The target is an acyl carrier protein from an unclassified Micromonospora, and the sequence used may represent just one domain of it.

Target sequence: MRMTITEEVQQQIAAVCEVGLEEIDLAARLSDLPHMDSLRFVELVAWARDRWQIDLRWNTLLDVQTGHAFVDLIEAARGRDLPEQRPHPSPDLRPGL

The starting design was a minibinder of 79 residues: SKTIRVYIALRKDENGRPVLYLLIEDDDGKRMPFVYRLTDEEVRSRSRIKALIRRIVRDVAELADPDDEIIVYYVFLEQ

The predicted pose of the binder on its target:
């Protein structure tokens, strides 16, 4: 069973911040996570750039507020590099209920 | 090319403990704040605070595009 990007990011944030996985809430602001600072944030970004061979720089990173937003940025960066990676219109485009 | 502005201030947190506040801002006004809680050793040593600031600025520059300008502002707040 393969880990999701979300699971990998959560584990890496916990490692970078030197806390247990259970202390990382991806819905929280990254700046509010335990021990998070700019040095650890840059380390996290460097890891993600290497892990998925993507380019993450301030022009895209400054929109990231939460761990979930960081995951979304990674997914978007991967999709830009891999044509036809996304299925045709996803469930998030479902009209109505 | 863009300008990345880095605002650095020595402030106090809600418990009165010294922190280094950092705000990273681009030309579009997008902002990302960070707080570095100073160790007791750093609180007592201006040279350690200066070294920390140099490391922070270097790390910010590593995530900039090659043609971006990095401008650092030191903001001192009297409380």
């Amino acid at each position: 069973m393969r880990m999701t990007i979300t699971e990998e990011v959560q584990q890496q944030i916990a490692a970078v911040c030197e806390v247990g996985l259970e202390e990382i809430d991806l819905a929280a602001r990254l700046s509010d996570l335990p021990h998070m600072d700019s040095l650890r944030f840059v380390e996290l970004v460097a890891w993600a750039r290497d892990r998925w061979q993507i380019d993450l720089r301030w022009n895209t990173l400054l929109d990231v507020q939460t761990g979930h937003a960081f995951v979304d940025l990674i997914e978007a960066a991967r999709g830009r590099d891999l044509p036809e990676q996304r299925p045709h219109p996803s469930p998030d485009l479902r009209p109505g209920l | 090319s863009k300008t990345i502005r880095v605002y650095i201030a020595l402030r106090k947190d809600e418990n009165g403990r010294p922190v280094l506040y950092l705000l990273i801002e681009d030309d579009d006004g997008k902002r990302m704040p960070f707080v570095y809680r100073l160790t007791d050793e750093e609180v007592r040593s201006r040279s350690r605070i200066k070294a920390l600031i140099r490391r922070i600025v270097r790390d910010v520059a590593e995530l900039a595009d090659p043609d971006d300008e990095i401008i650092v502002y030191y903001v001192f707040l009297e409380q």

The site on the target ran from the loop bearing M36 and D37, along the helix carrying S38, L39, F41, V42 and V45, to a stretch that included R57, W58, L62 and D63. It was largely hydrophobic, with polar and charged residues around the rim. All structures and outcomes described here were computed from models of the complex, and none was measured.

The starting binder covered this site with three strands and its second helix. I4, I24, V60 and L63 surrounded the target's W58, while M32 and F34 lay against the target's F41, and Y36, R55 and I56 against its L39. At the edges, the binder's K30 formed a salt bridge with the target's D63, and the binder's D65 another with the target's R57. Each trial was built on the best design up to that point, called the reference, and compared with it.

Trial 1 made the mutation D59E in the binder's second helix and gave a poorer predicted binder. The aspartate had rested against the target's V42, and the longer glutamate touched L39 as well. Both partners are hydrophobic, so the extra reach may only have pushed a charge further over a surface that could not compensate it. The starting design remained the reference.

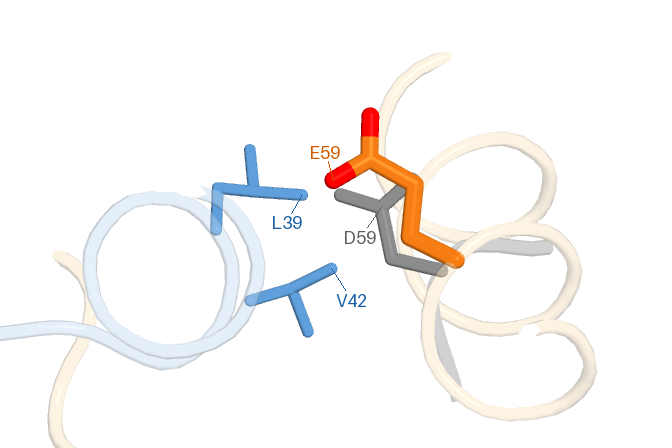
D59E beside the target's L39 and V42, with the old side chain in gray, the new one in orange and target residues in blue. The close-ups each come from a single predicted structure, whose polar contacts are dashed; only those that persist from model to model count as bonds in the text.

In trial 2, L63Q, near the end of the same helix, produced a far poorer predicted binder. The leucine had nestled among the target's V42, V45 and W58, with a hydrogen bond joining its main chain to that of W58. The variant could not be placed reliably on the target, so its contacts are unknown. Glutamine can make the same main-chain bond, which suggests that the trouble lay in bringing a polar amide into a nonpolar patch.

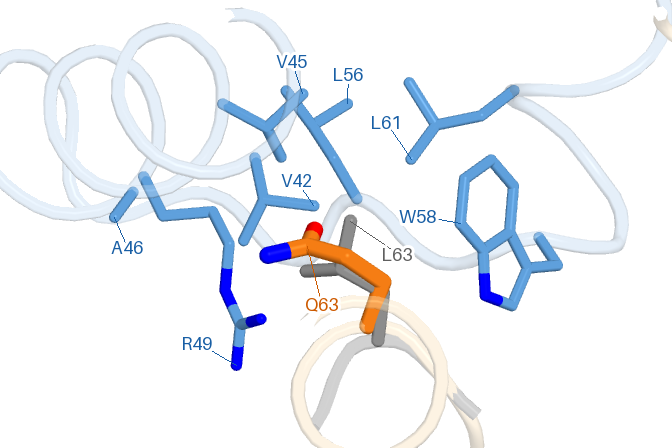
L63Q, laid onto the earlier design's pose, with target residues including V42, V45 and W58.

Trial 3 tried A64Y in the loop after that helix, and the result was a far poorer predicted binder. The alanine had used its backbone to hydrogen bond with the target's R57. No trustworthy arrangement of the complex emerged with tyrosine. A large ring may have been hard to accommodate where the binder's main chain came so close to the target. The mutation was dropped.

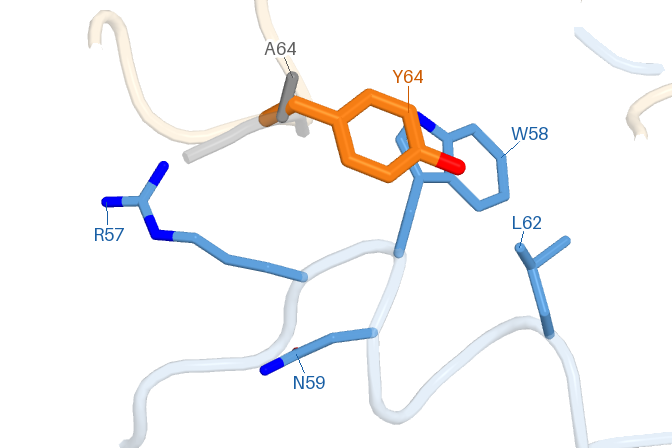
A64Y, laid onto the earlier design's pose, near the target's R57, W58, N59 and L62.

With V60L in the second helix, trial 4 yielded a better predicted binder. Like the valine, the leucine lay against the target's W58 and hydrogen bonded to it through the backbone. The changes came nearby: the binder's K30 now touched the target's L62, and the binder's L63 exchanged its contact with V42 for one with L61. Leucine is a little larger than valine and better suited to a helix, so it plausibly fitted the space beside the tryptophan more snugly. This design became the reference.

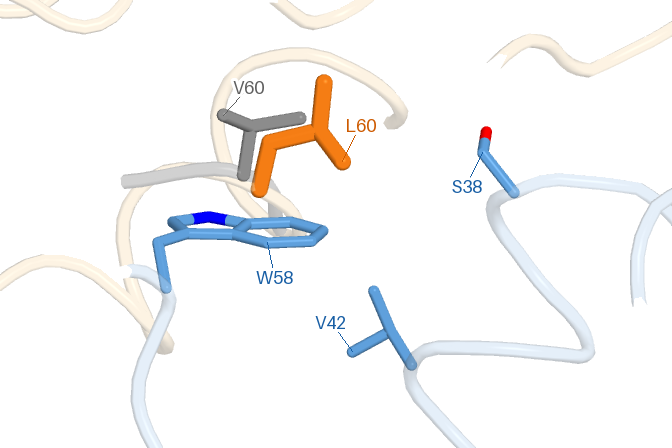
V60L, with the old binder laid onto the new pose, beside the target's S38, V42 and W58.

Trial 5 combined F34Y, D59L and L60I and was a far poorer predicted binder. In the reference, F34 on the third strand had spread across the target's M36, D37, S38 and F41, while D59 met V42 and L60 met W58. The variant found no convincing position on the target. An added hydroxyl in a close-fitting site, a lost helix charge or a beta-branched residue beside the tryptophan could each have contributed, and the trial could not separate them.

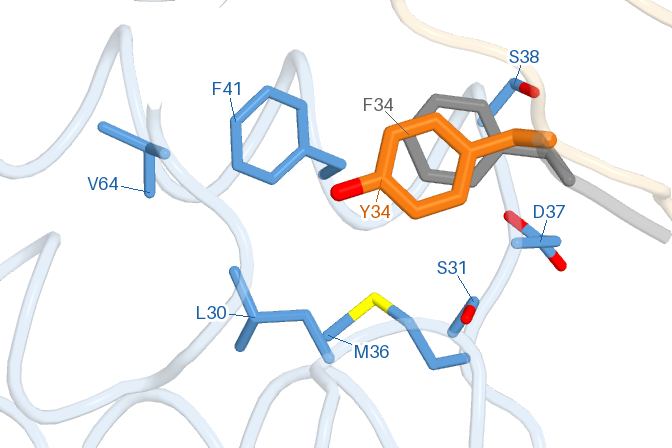
F34Y with target residues including M36, D37, S38 and F41.

Trial 6 introduced I24V, P33E and R37H, which together gave a comparable predicted binder. On the second strand, the valine kept the isoleucine's contacts with the target's W58 and L62. The proline had touched the target's S31, whereas the glutamate only grazed S31 and R29. Neither residue at the binder's loop position 37 engaged the target consistently. The hydrophobic contacts survived and the other changes were peripheral, which fitted the outcome, and the reference stood.

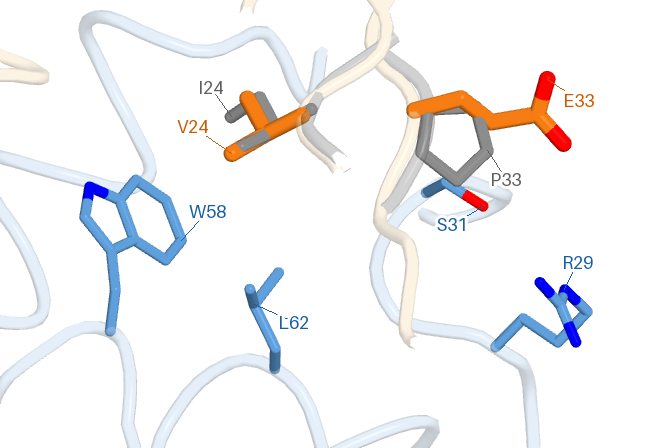
I24V and P33E with the target's R29, S31, W58 and L62.

I24S, tested alone in trial 7, made a far poorer predicted binder. The isoleucine had bridged the target's W58 and L62, and with serine the model no longer settled on a dependable complex. Since valine had been tolerated in the previous combination, the position seemed to need a branched, nonpolar side chain more than an exact size. Serine offers little surface to those residues and is also less favorable in a strand.

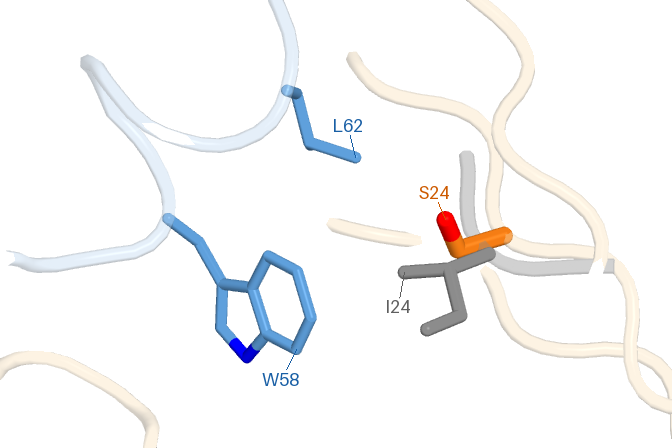
I24S, laid onto the earlier design's pose, facing the target's W58 and L62.

Trial 8 brought together L22V, Y36Q and D65E, and the design was a better predicted binder. Position 22, on the second strand, only skimmed the target's S38 before and after. On the third strand, the tyrosine had leaned on the target's D37 and L39, and the glutamine retained both contacts while adding hydrogen bonds to D37 and S38. In the loop, the glutamate still lay against the target's R57 but lacked the aspartate's salt bridge. An amide suits an acid and a hydroxyl, so the new hydrogen bonds were an attractive explanation, although no variant isolated their effect. All three mutations passed into the new reference.

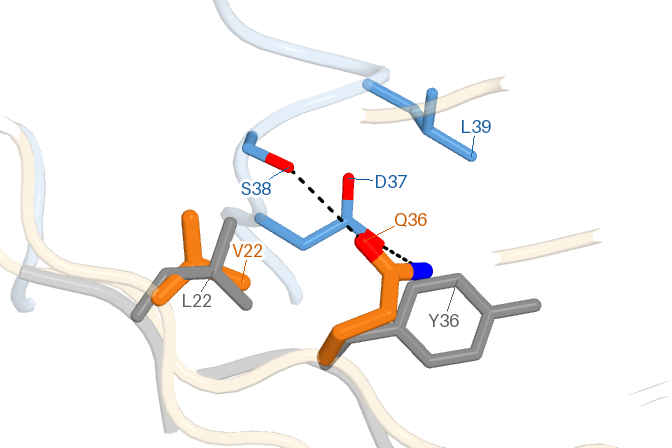
Y36Q and L22V near the target's D37, S38 and L39.

Trial 9 made I24V on its own and gave a predicted binder on a par with the reference. The valine again reached the target's W58 and L62. Elsewhere, the binder's K30, P33 and F34 lost their contacts with the target's L62, S31 and M36 respectively, and the binder's E65 came near the target's similarly charged D55. These shifts had little net effect, supporting the idea that either branched residue could serve. Isoleucine was retained.

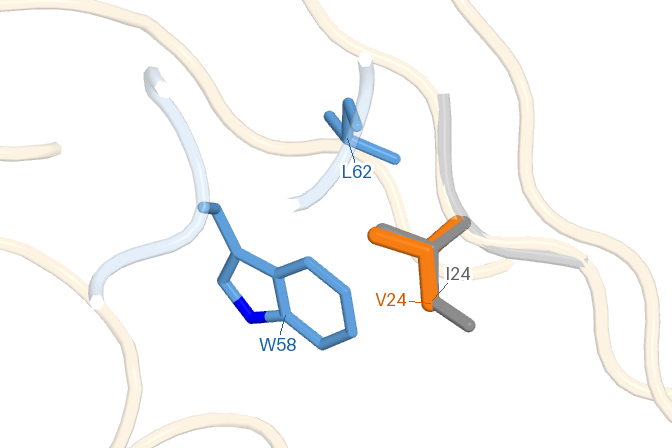
I24V against the target's W58 and L62.

In trial 10, the second-helix mutation L52D led to a poorer predicted binder. The leucine had only brushed the target's L39, and the aspartate made no lasting contact. The binder's Q36 also shifted, giving up its hydrogen bond to the target's D37 and gaining one to the backbone of S38. So slight a direct contact hardly explained the loss. The leucine may have supported the binder's own packing, or a new negative charge may have been unwelcome near the target's D37.

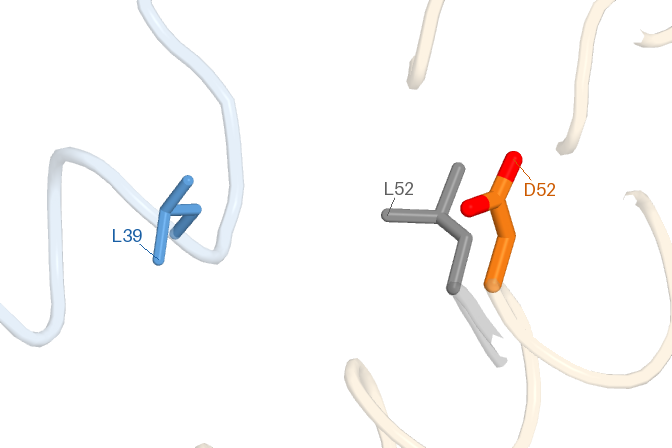
L52D near the target's L39.

Trial 11 placed K2P at the start of the first strand, leaving an essentially unchanged predicted binder. Neither lysine nor proline had a persistent partner on the target. Proline can disrupt a strand, but so near the terminus it apparently had little to disturb. It was not carried forward.

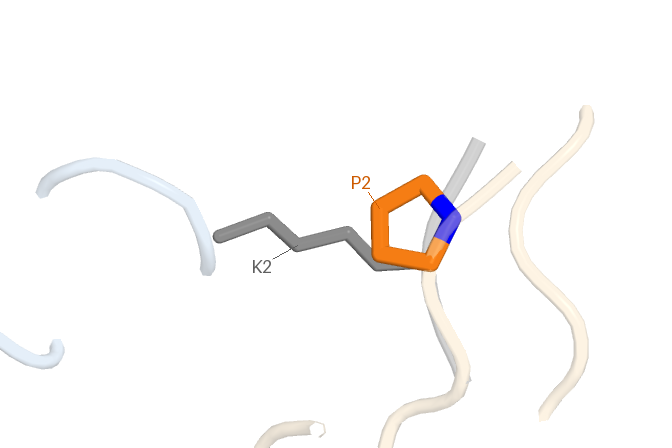
K2P, with no target residue close enough to be drawn.

Trial 12, with L60V, L63G and E65D, gave a far poorer predicted binder. In the reference, L60 had contacted the target's W58, L63 its V45, W58 and L61, and E65 its R57. The variant's placement was too uncertain to read new contacts. Two of the mutations restored starting residues, which made L63G the natural suspect, since glycine removes the hydrophobic side chain and loosens a helix. That reading agreed with L63Q, although the glycine was never tested alone.

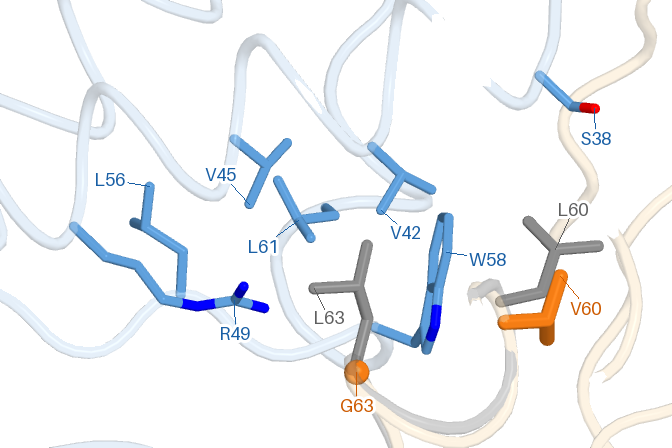
L63G and L60V with target residues including V42, V45, W58 and L61.

The mutations of trial 13 were M32F, Q36E and L60F, and they made a poorer predicted binder. The methionine on the third strand had spanned the target's F41 and L62, whereas the phenylalanine kept F41 but met L30 and S31 in place of L62. The glutamate hydrogen bonded to the target's S38, yet set a negative charge beside D37. F60 kept its hold on the target's W58 and extended to S38 and V42. The binder's E65 gained a salt bridge with the target's R57, while several peripheral contacts disappeared. Charge repulsion and the bulk of the two rings were all possible causes, and none of the mutations was kept.

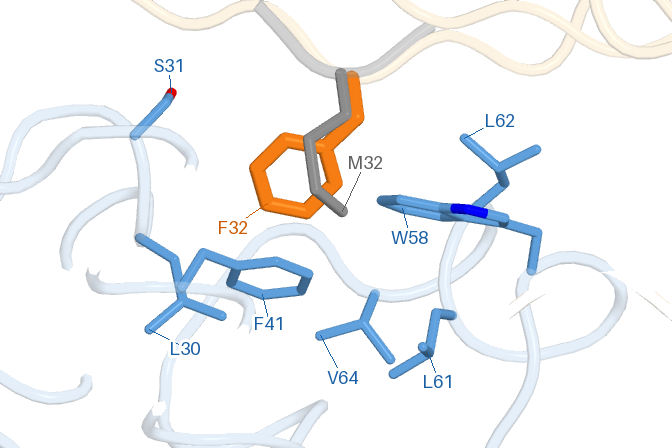
M32F among target residues including L30, S31, F41 and L62.

Trial 14 joined I4L, Y7G and F34W in a predicted binder that roughly matched the reference. On the first strand, leucine preserved the contact with the target's W58, and position 7 stayed out of the interface. The tryptophan covered the target's D37, S38 and F41 as the phenylalanine had, but reached W58 instead of M36. The binder's L63 and M32 picked up contacts, while I24 lost the target's L62 and P33 lost S31. The packing seemed to have been redistributed without net gain, so the reference stayed.

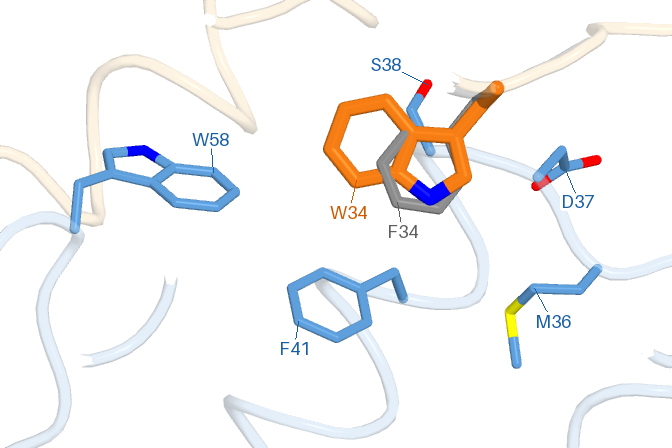
F34W with the target's M36, D37, S38, F41 and W58.

An equivalent predicted binder came from I24V, P33E and F34W in trial 15. The valine held the target's W58 and L62, and the glutamate made only glancing contact with S31. This time the tryptophan kept all the phenylalanine's partners, including the target's M36, while the binder's D59 drew away from the target's L39. Position 34 thus appeared to have room for a larger aromatic ring, with no evident benefit, and nothing was adopted.

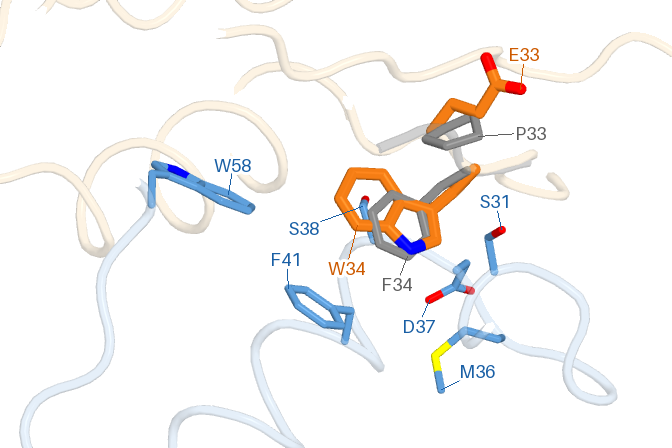
F34W and P33E with target residues including S31, M36, D37, S38 and F41.

Trial 16 tested L60W and returned a far poorer predicted binder. The tryptophan touched the target's F41, V42 and W58 and hydrogen bonded to S38, but the leucine's backbone hydrogen bond to W58 was gone. The binder's L63 also lost the target's V45 and L61, among smaller shifts around L39 and S38. The large ring probably wedged the helix out of its seat, costing more than its added contacts supplied. Leucine remained.

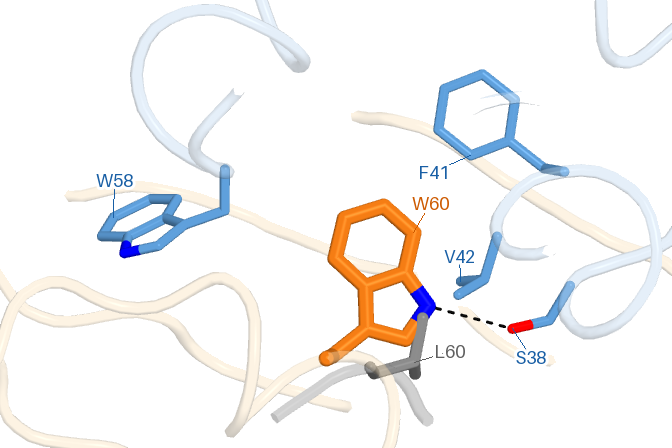
L60W among the target's S38, F41, V42 and W58.

In trial 17, E25Q on the second strand gave neither a better nor a poorer predicted binder. Both side chains had only a marginal encounter with the target's L62. Neighboring residues in a strand point in opposite directions, so with I24 facing the target, this charge probably faced away and mattered little. The glutamate stayed.

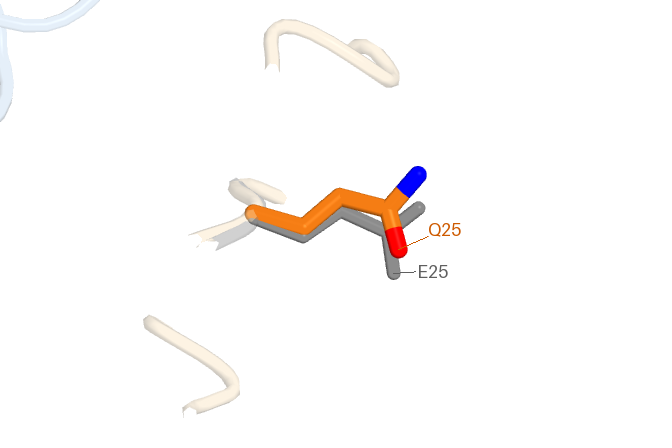
E25Q, with no target residue near enough to be shown.

Trial 18 reversed a loop charge with E65R, and the outcome was a similar predicted binder. The arginine lay along the target's R57, as the glutamate had, and also reached N59, while the binder's P33 lost the target's S31. Tolerance of either charge suggested that electrostatic pairing with R57 contributed little at this edge. The reference was unchanged.

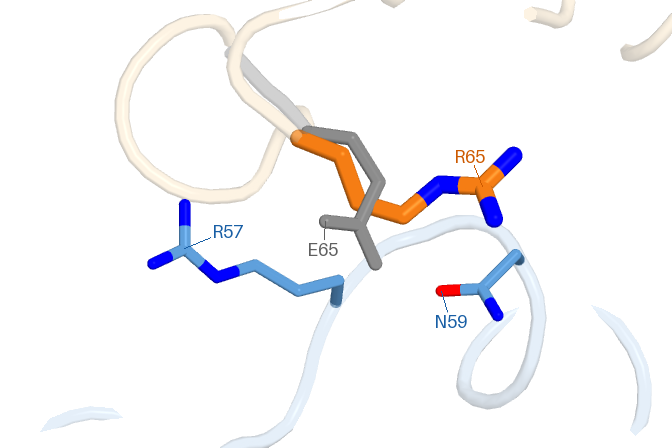
E65R beside the target's R57 and N59.

Q36H, in trial 19, gave a predicted binder level with the reference. The histidine lacked the glutamine's hydrogen bond to the target's D37, but bonded to both the side chain and backbone of S38 and still touched D37 and L39. The binder's P33 again slipped off the target's S31. One polar, largely uncharged side chain could apparently stand in for another here, and glutamine was kept.

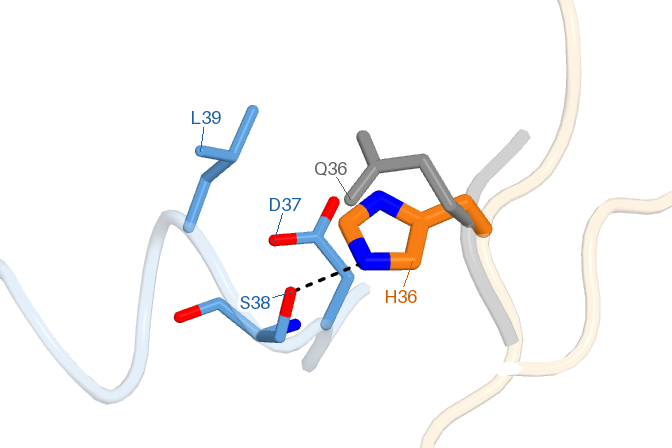
Q36H with the target's D37, S38 and L39.

The best design overall was the one from trial 8, carrying L22V, Y36Q, V60L and D65E. It was a far better predicted binder than the start, and its interface was modelled with confidence.

Final sequence: SKTIRVYIALRKDENGRPVLYVLIEDDDGKRMPFVQRLTDEEVRSRSRIKALIRRIVRDLAELAEPDDEIIVYYVFLEQ

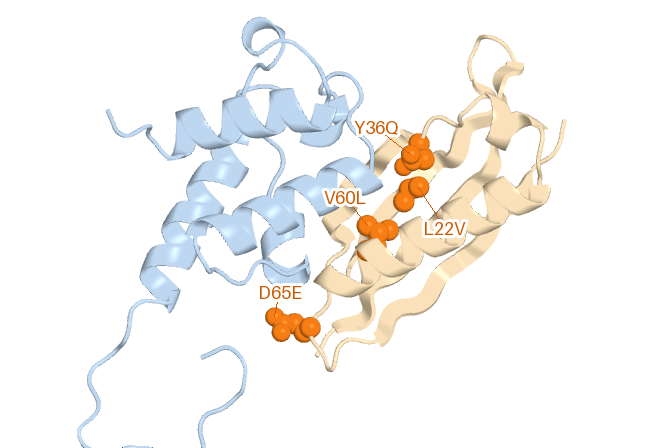
The final complex, with the target in pale blue, the binder in pale orange and the side chains that differ from the start as orange spheres.

For this target, the predictions favored a close-fitting aliphatic cluster around W58 and its neighbors V45, L61 and L62. On the binder, that meant leucine at 60 and 63 and isoleucine or valine at 24, supported by I4. Main-chain hydrogen bonds from positions 60, 63 and 64 to the target's W58 and R57 accompanied this packing, with a small alanine at 64. The target's F41 was covered by methionine at 32 and phenylalanine at 34, where tryptophan was also tolerated. Beside the target's D37 and S38, glutamine or histidine at 36 supplied hydrogen bonds. The binder's K30 kept its salt bridge to the target's D63, though it was never varied, while the charges at 25 and 65 appeared dispensable.

The predictions disfavored polar replacements at binder positions 24 and 63, tryptophan at 60, tyrosine at 64, aspartate at 52 and glutamate at 59. Glycine at 63 and an acid at 36 were also suspect, though seen only in combinations. Throughout, they favored side chains sized to the hydrophobic patch over larger ones that merely touched more of it.